A methionine on a helix, followed closely by a leucine and a glutamate, marks this site on a fungal N-terminal domain-containing protein from Aspergillaceae. The binder is a nanobody, and both chains are numbered sequentially, without antibody numbering.

Target sequence: MEERNQNIVDYNESLRKISNSLENALKTFGPSSRQYQTIIEMLKDCLQDLENESQQQSTAQVIDADTLSIAMGFLEIGK

Starting nanobody: QVQLVESGGGLVQAGGSLRLSCAASGRTLLTNVMGWFRQAPGKERESVAAISLLSGRTHYADSVKGRFTISRDNSKNTVYLQMNSLKPEDTAVYYCAAGLFTISDYESDYKYWGQGTQVTVSS

Folding the sequences together gives this model.
Amino acid sequence: MEERNQNIVDYNESLRKISNSLENALKTFGPSSRQYQTIIEMLKDCLQDLENESQQQSTAQVIDADTLSIAMGFLEIGK
Amino acid sequence: QVQLVESGGGLVQAGGSLRLSCAASGRTLLTNVMGWFRQAPGKERESVAAISLLSGRTHYADSVKGRFTISRDNSKNTVYLQMNSLKPEDTAVYYCAAGLFTISDYESDYKYWGQGTQVTVSS
Repeated sequence: MEERNQNIVDYNESLRKISNSLENALKTFGPSSRQYQTIIEMLKDCLQDLENESQQQSTAQVIDADTLSIAMGFLEIGK
Repeated sequence: QVQLVESGGGLVQAGGSLRLSCAASGRTLLTNVMGWFRQAPGKERESVAAISLLSGRTHYADSVKGRFTISRDNSKNTVYLQMNSLKPEDTAVYYCAAGLFTISDYESDYKYWGQGTQVTVSS
């Protein structure tokens, strides 16, 4: 579990966890709920950090395209 | 670094048409929205049109609805603004902008900006 002690974010894992939480909150509370929207803000924060790190070339992580696509899909729900 | 480069601006008679292009270069991992803003002399920059790169959903300012069409190519690296039935009041510098999340009228929601291209519509 050395990754959690080095200030290195595993974006694939983070995006999967956030996506799972979004799916559960969507089912339980609906897309307009405060609970769902709070997790949407967590997704936005995670994506912002990923973009900033990729522009600074400060991460060598290969982001799984399917994981990213699923997470980004939640931004369009209820639109 | 992501860079946006506009092209296609120029001088055109009222009633004419222009097609603006915006090419993104560099790493574009997380741009979900692209759009066009414009700024006329002495005026604040205003939203013109935007497109979601995920859904293809579009949004237009009221002043351009029915005349302008935003679209994108299959590569997701280039966005177009087809401008028809141009009027002198469309004269402005047009800026391409890219954002990470959703369509917005607010400049602050767009992270990357082009240098602008001049569109001049003569009467």

Nothing here is measured in a lab: the structures are predicted, and each outcome rests on how a model rates the interface. Every step mutates the parent sequence, meaning the best nanobody so far. At the start, the model cannot place it reliably on the target.

Q: What do S52T and L54I, both in the nanobody's CDR2, do to the starting design?

A: The variant ranks lower. Both mutations add branching next to the backbone, but neither version docks convincingly, so contacts cannot explain the difference.

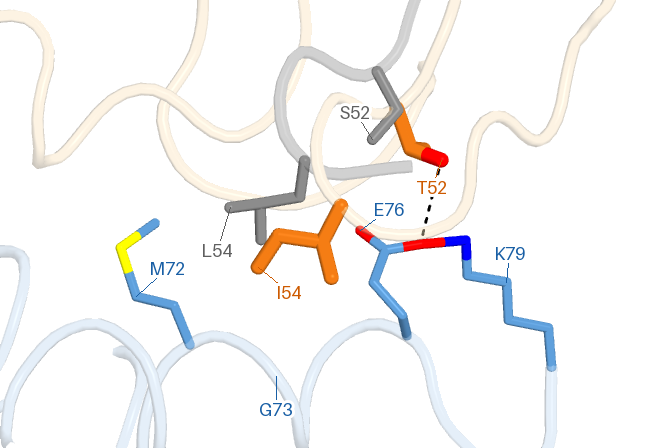
Mutations L54I and S52T near target M72, G73, E76 and K79, with old side chains gray, new ones orange and target residues blue. Only one of the repeated predictions is pictured each time, with dashes for its possible hydrogen bonds; some don't hold up in repeat predictions, and the text doesn't count them.

Q: What follows from S55N in CDR2 and Y112F in CDR3?

A: This is a poorer predicted binder. One hydroxyl becomes an amide and another is removed. The placement remains uncertain, leaving no interaction to blame.

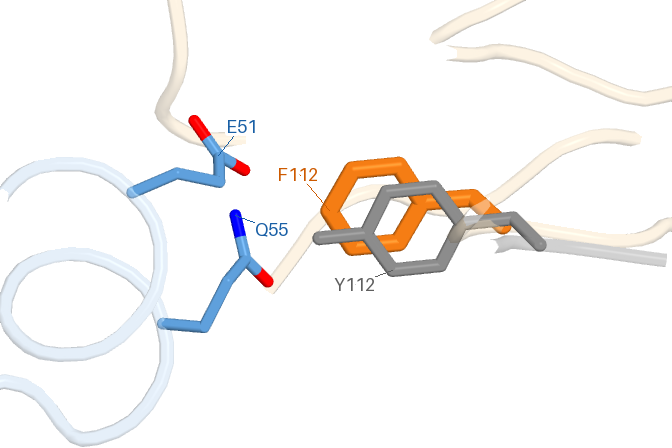
Y112F beside target E51 and Q55.

Q: How does CDR3 respond to L100Q and F101E?

A: Predicted binding is reduced. Two hydrophobic side chains turn polar, perhaps costing surface that could be buried, though there is still no dependable complex to inspect.

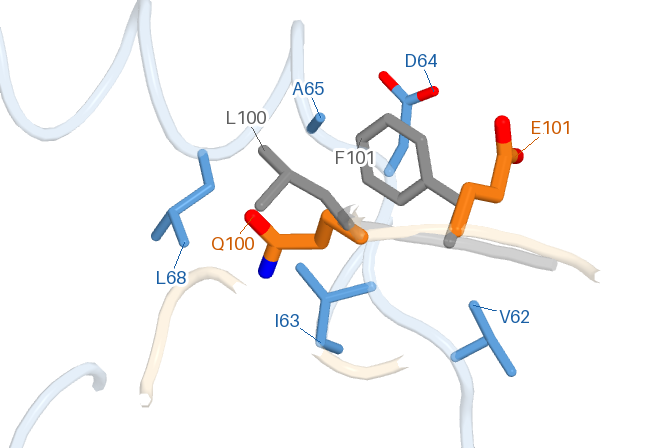
F101E and L100Q near target I63, D64 and L68, with the old binder overlaid on the new pose.

Q: What is the effect of S52F and R57H in CDR2?

A: The pair is predicted to stabilize the complex, and a credible pose appears. Nanobody F52 lies against target E76 and K79, while H57 only grazes E76. A ring can cover the carbon stems of these charged side chains as serine cannot, which suggests F52 matters, although the two mutations are not separated. Both enter the parent sequence.

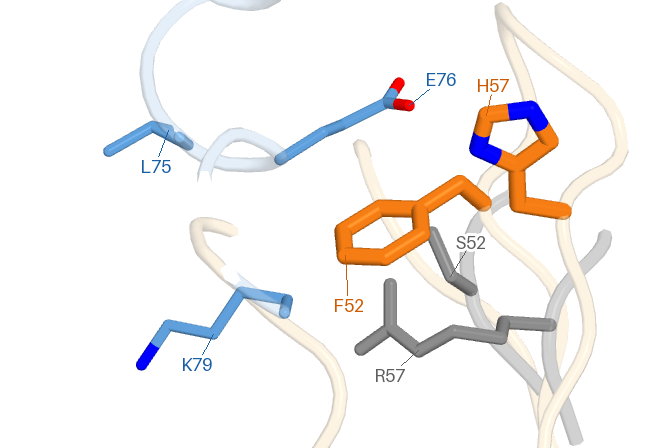
S52F and R57H with target L75, E76 and K79.

Q: How does N32H in CDR1 fare together with H57I in CDR2?

A: It is inferior by the score. Like the asparagine before it, nanobody H32 touches target M72, and it adds packing and a hydrogen bond with E76, which I57 still only brushes. Elsewhere, nanobody L29 reaches target I63 while nanobody T102 leaves target K79. These contacts do not clearly explain the decline, and a new hydrogen bond evidently guarantees nothing.

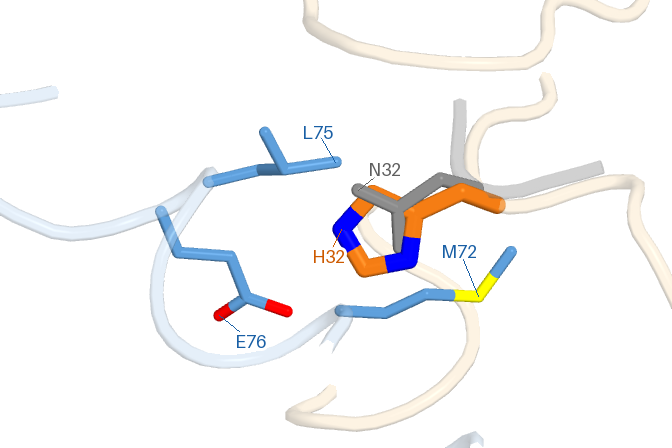
N32H next to target M72, L75 and E76.

Q: What happens with L30N in CDR1 and L100K in CDR3?

A: The variant ranks far lower and loses its defined pose. In the parent sequence, L30 rests on target L50, E51 and L68, and L100 on target E51. Asparagine is probably a poor partner for the two leucines. Lysine might pair with the glutamate, but any such benefit fails to rescue this combination.

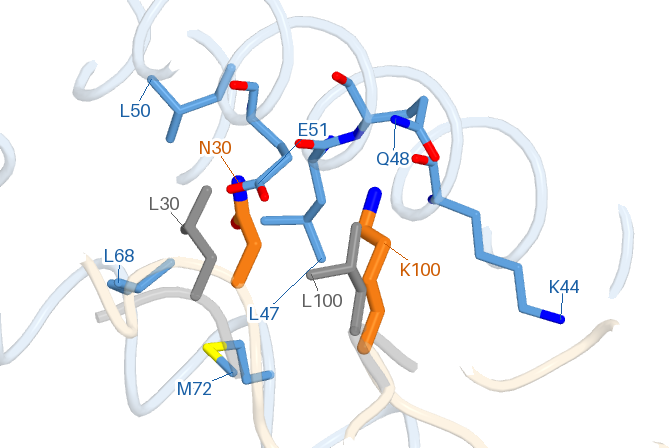
L30N and L100K near target L50, E51 and L68, with the variant overlaid on the earlier design's pose.

Q: Where do F52L in CDR2 and L100V in CDR3 leave the design?

A: Predicted binding is sharply reduced, with no reliable docking. Both side chains stay hydrophobic but shrink. Nanobody F52 covers target E76 and K79 in the parent sequence, and L100 meets target E51, so lost reach or shape at either spot could be responsible.

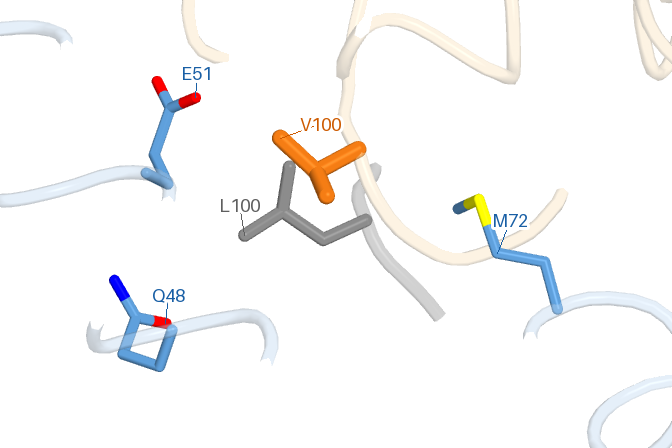
L100V with target Q48, E51 and M72.

Q: What comes of F52R in CDR2 combined with F101Y in CDR3?

A: They are predicted to destabilize the complex greatly, and the placement becomes uncertain. Arginine could pair with target E76, but also brings positive charge near target K79. Nanobody F101 normally nestles against target K44, L47 and L75, where an added hydroxyl may be crowded or lack a partner.

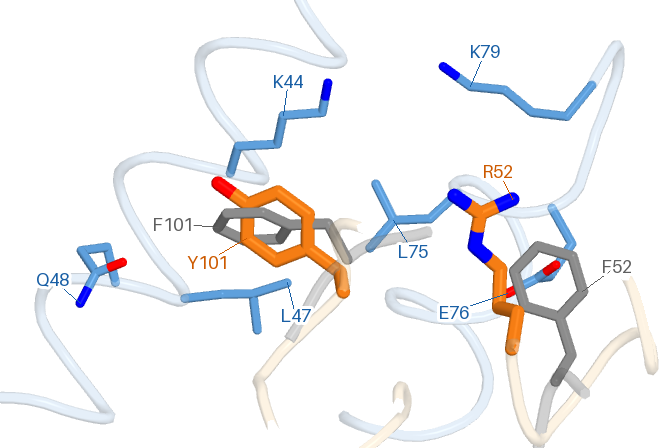
F101Y and F52R among target K44, L47, L75, E76 and K79.

Q: How do S55A in CDR2 and Y112L in CDR3 compare with the parent sequence?

A: They make a much poorer predicted binder, without a trustworthy pose. Nanobody S55 hydrogen bonds to target E76, and Y112 to target E51 and Q55. Neither new side chain can form such bonds, a plausible cause of the loss.

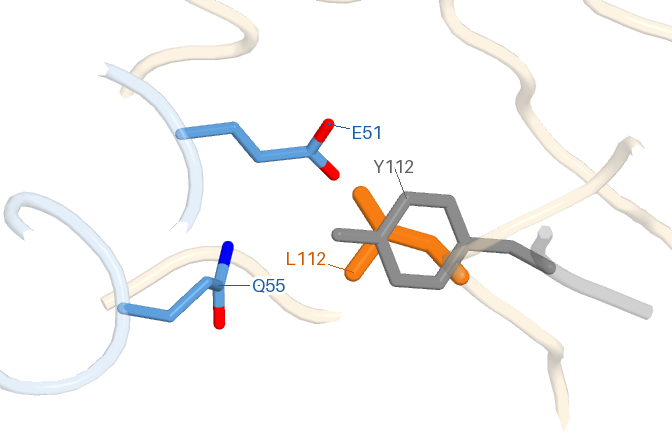
Y112L facing target E51 and Q55.

Q: What if F101Y is paired with L54M in CDR2?

A: The result ranks lower, and again docks unconvincingly. Methionine replaces a leucine that leans on target S69, offering flexibility but little hydrogen bonding. Both variants with tyrosine at nanobody position 101 fall behind, which casts suspicion on it without isolating it.

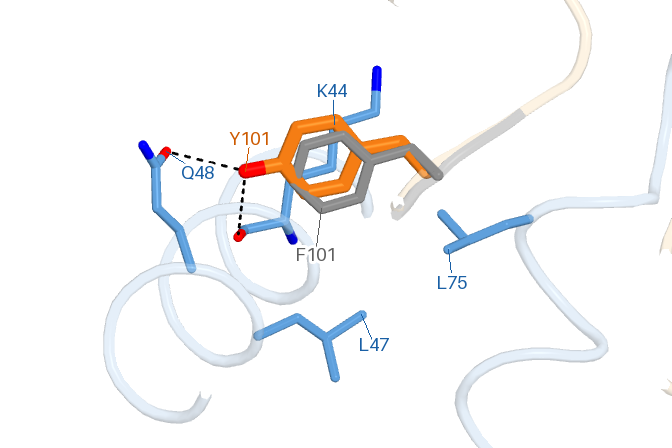
F101Y against target K44, L47, Q48 and L75.

Q: What do N32I in CDR1 and S55K in CDR2 bring?

A: The design is far inferior by the score and has no settled pose. Isoleucine might seem suited to target M72, which nanobody N32 touches, and lysine to target E76, which nanobody S55 bonds to. Yet one is branched and the other long, so fit may outweigh matching chemistry here.

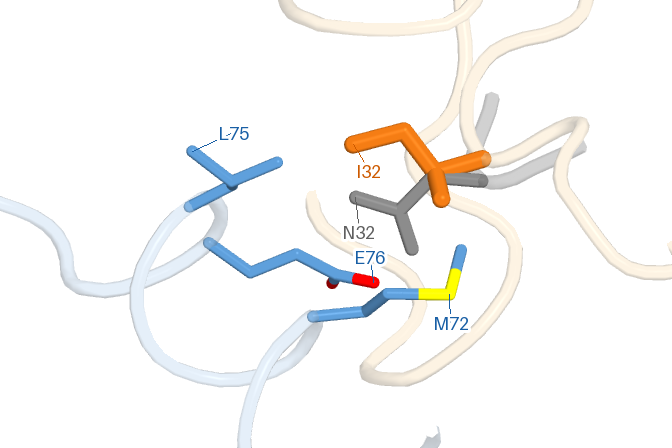
N32I near target M72, L75 and E76.

Q: What results from L30Y in CDR1 and T102E in CDR3?

A: Predicted binding is improved. Nanobody Y30 keeps the leucine's contacts with target L50, E51 and L68 and extends to target S54. Nanobody E102 packs against target K79, as threonine does, and adds salt bridges to target K44 and K79. Broader coverage and complementary charge could each contribute. The parent sequence takes both mutations.

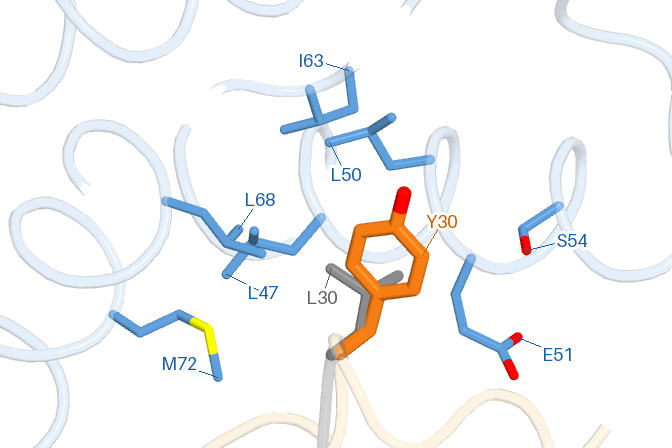
L30Y among target L50, E51, S54 and L68.

Q: How does CDR3 take F101T with Y112F?

A: The pair ranks much lower, and the model no longer places it reliably. Threonine is probably too small to fill the space of nanobody F101 against target K44, L47 and L75. Phenylalanine at 112 keeps the ring but lacks the hydroxyl for bonding to target E51.

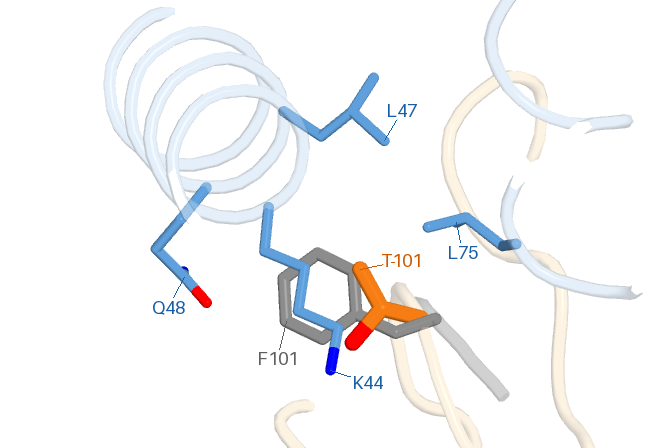
F101T with target K44, L47, Q48 and L75.

Q: What is the outcome of N32Q in CDR1 and F52Y in CDR2?

A: Predicted binding is greatly reduced, and the pose is lost. The amide that sits on target M72 grows by one carbon, and the ring on target E76 gains a hydroxyl. Such modest changes suggest a tight fit at one position or both.

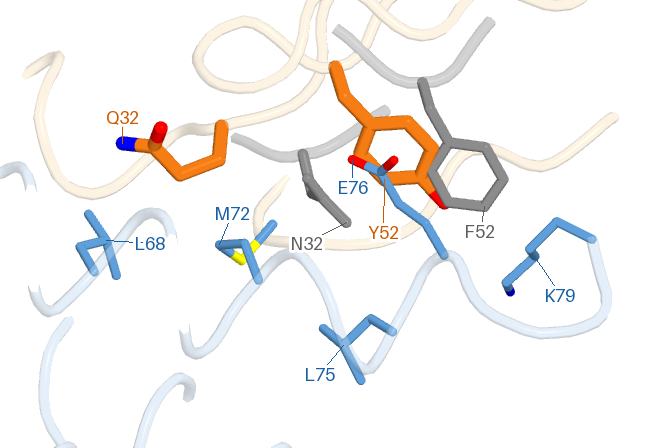
F52Y and N32Q near target M72, L75, E76 and K79.

Q: What about R27N and Y30Q, both in CDR1?

A: This is a far poorer predicted binder, with uncertain docking. Nanobody R27 lies along target S54 and hydrogen bonds to its backbone, which the shorter asparagine may not reach. Glutamine gives up the broad ring that Y30 lays over target L50, E51, S54 and L68.

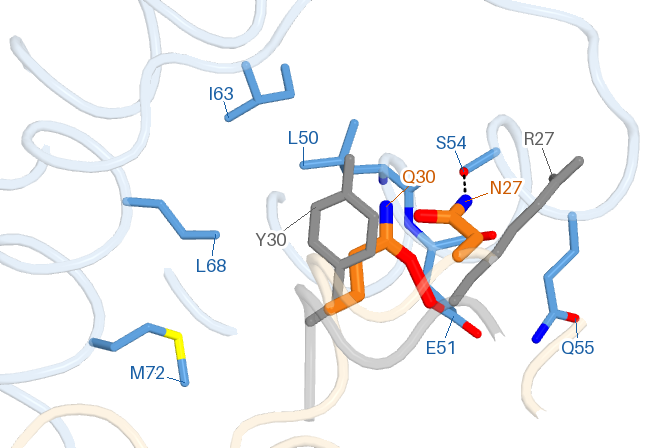
Y30Q and R27N beside target L50, E51, S54 and L68.

Q: What happens when F52Y and Y112F are combined?

A: They are predicted to destabilize the complex severely, leaving no dependable pose. A hydroxyl appears on the ring against target E76 and disappears from the residue bonded to target E51. Each mutation has already featured in a lower-ranked pair, so neither can be singled out.

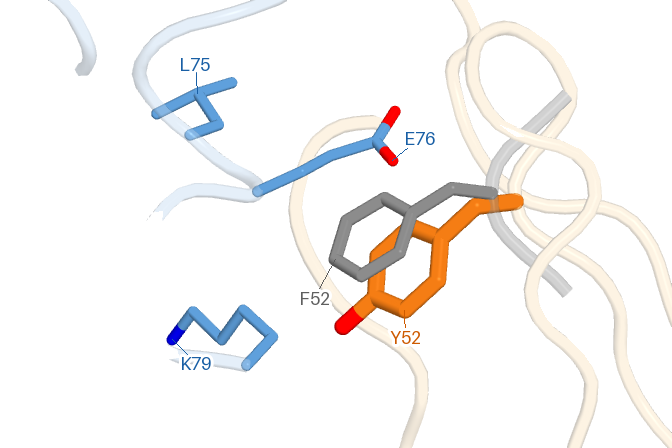
F52Y next to target L75, E76 and K79.

Q: How do R27L in CDR1 and Y112S in CDR3 perform?

A: The variant is much inferior by the score and cannot be placed with confidence. Leucine cannot reproduce the arginine's hydrogen bond to the backbone of target S54. Serine retains a hydroxyl but probably holds it too far from target E51.

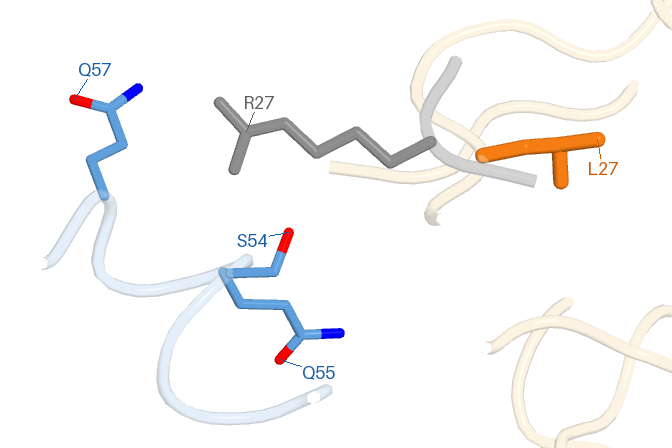
R27L near target S54, Q55 and Q57.

Q: What do L54A in CDR2 and Y112W in CDR3 produce?

A: The design ranks far lower, with no convincing pose. Alanine removes most of a side chain that now touches target S69 and M72. Tryptophan can donate a hydrogen bond, but its bulk and geometry may not suit target E51.

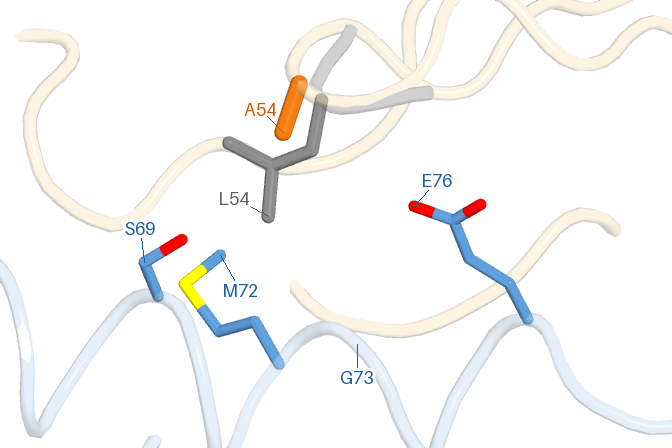
L54A with target S69, M72, G73 and E76.

Q: What is the effect of T31I in CDR1 and L54Q in CDR2?

A: Predicted binding is greatly improved. Nanobody I31, like threonine, only skims target M72. Nanobody Q54 gives up the leucine's contact with M72, but stays against target S69 and hydrogen bonds to both its side chain and its backbone. That makes glutamine the likelier contributor, though it is not tested alone.

The rest of the interface shifts too. Nanobody R27 moves its packing from target S54 to Q55 and gains a backbone hydrogen bond there, while Y112 settles against target E51. Nanobody F101 loses target L47, and E102 loses its salt bridge to target K79. Both mutations are kept.

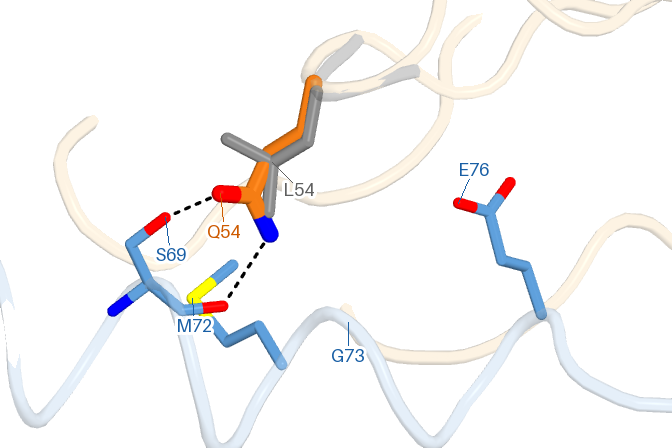
L54Q beside target S69, M72, G73 and E76.

The best design overall carries L30Y, T31I, S52F, L54Q, R57H and T102E. It ranks far above the start, and its modelled interface is confident.

Final nanobody: QVQLVESGGGLVQAGGSLRLSCAASGRTLYINVMGWFRQAPGKERESVAAIFLQSGHTHYADSVKGRFTISRDNSKNTVYLQMNSLKPEDTAVYYCAAGLFEISDYESDYKYWGQGTQVTVSS

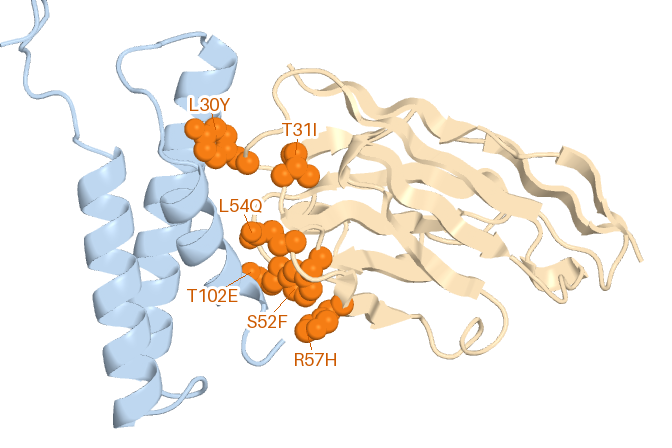
The whole final complex, with the target pale blue, the binder pale orange and the side chains that differ from the start as orange spheres.

For this target, the predictions favor aromatic packing surrounded by well-placed polar groups, although paired mutations leave each position's share uncertain. The packing comes from nanobody Y30 over target L50, E51, S54 and L68, F52 on target E76, and F101 against target K44 and L75. Nanobody L100 adds contact with target Q48 and E51, and the compact N32 fits against target M72.

Around these, the models favor an amide at nanobody 54 for target S69, an acid at 102 for target K44, and a long arginine at 27 for target S54 and Q55. Target E76 takes hydrogen bonds from nanobody S55 and H57. Target E51 takes one from nanobody Y112, along with a salt bridge from K111.

The predictions argue against small polar residues at nanobody 30, smaller or hydroxylated replacements for F52 and F101, bulkier residues at 32, and replacing R27, L100, S55 or Y112 with the alternatives tried. Reach and shape appear to count as much as chemical class.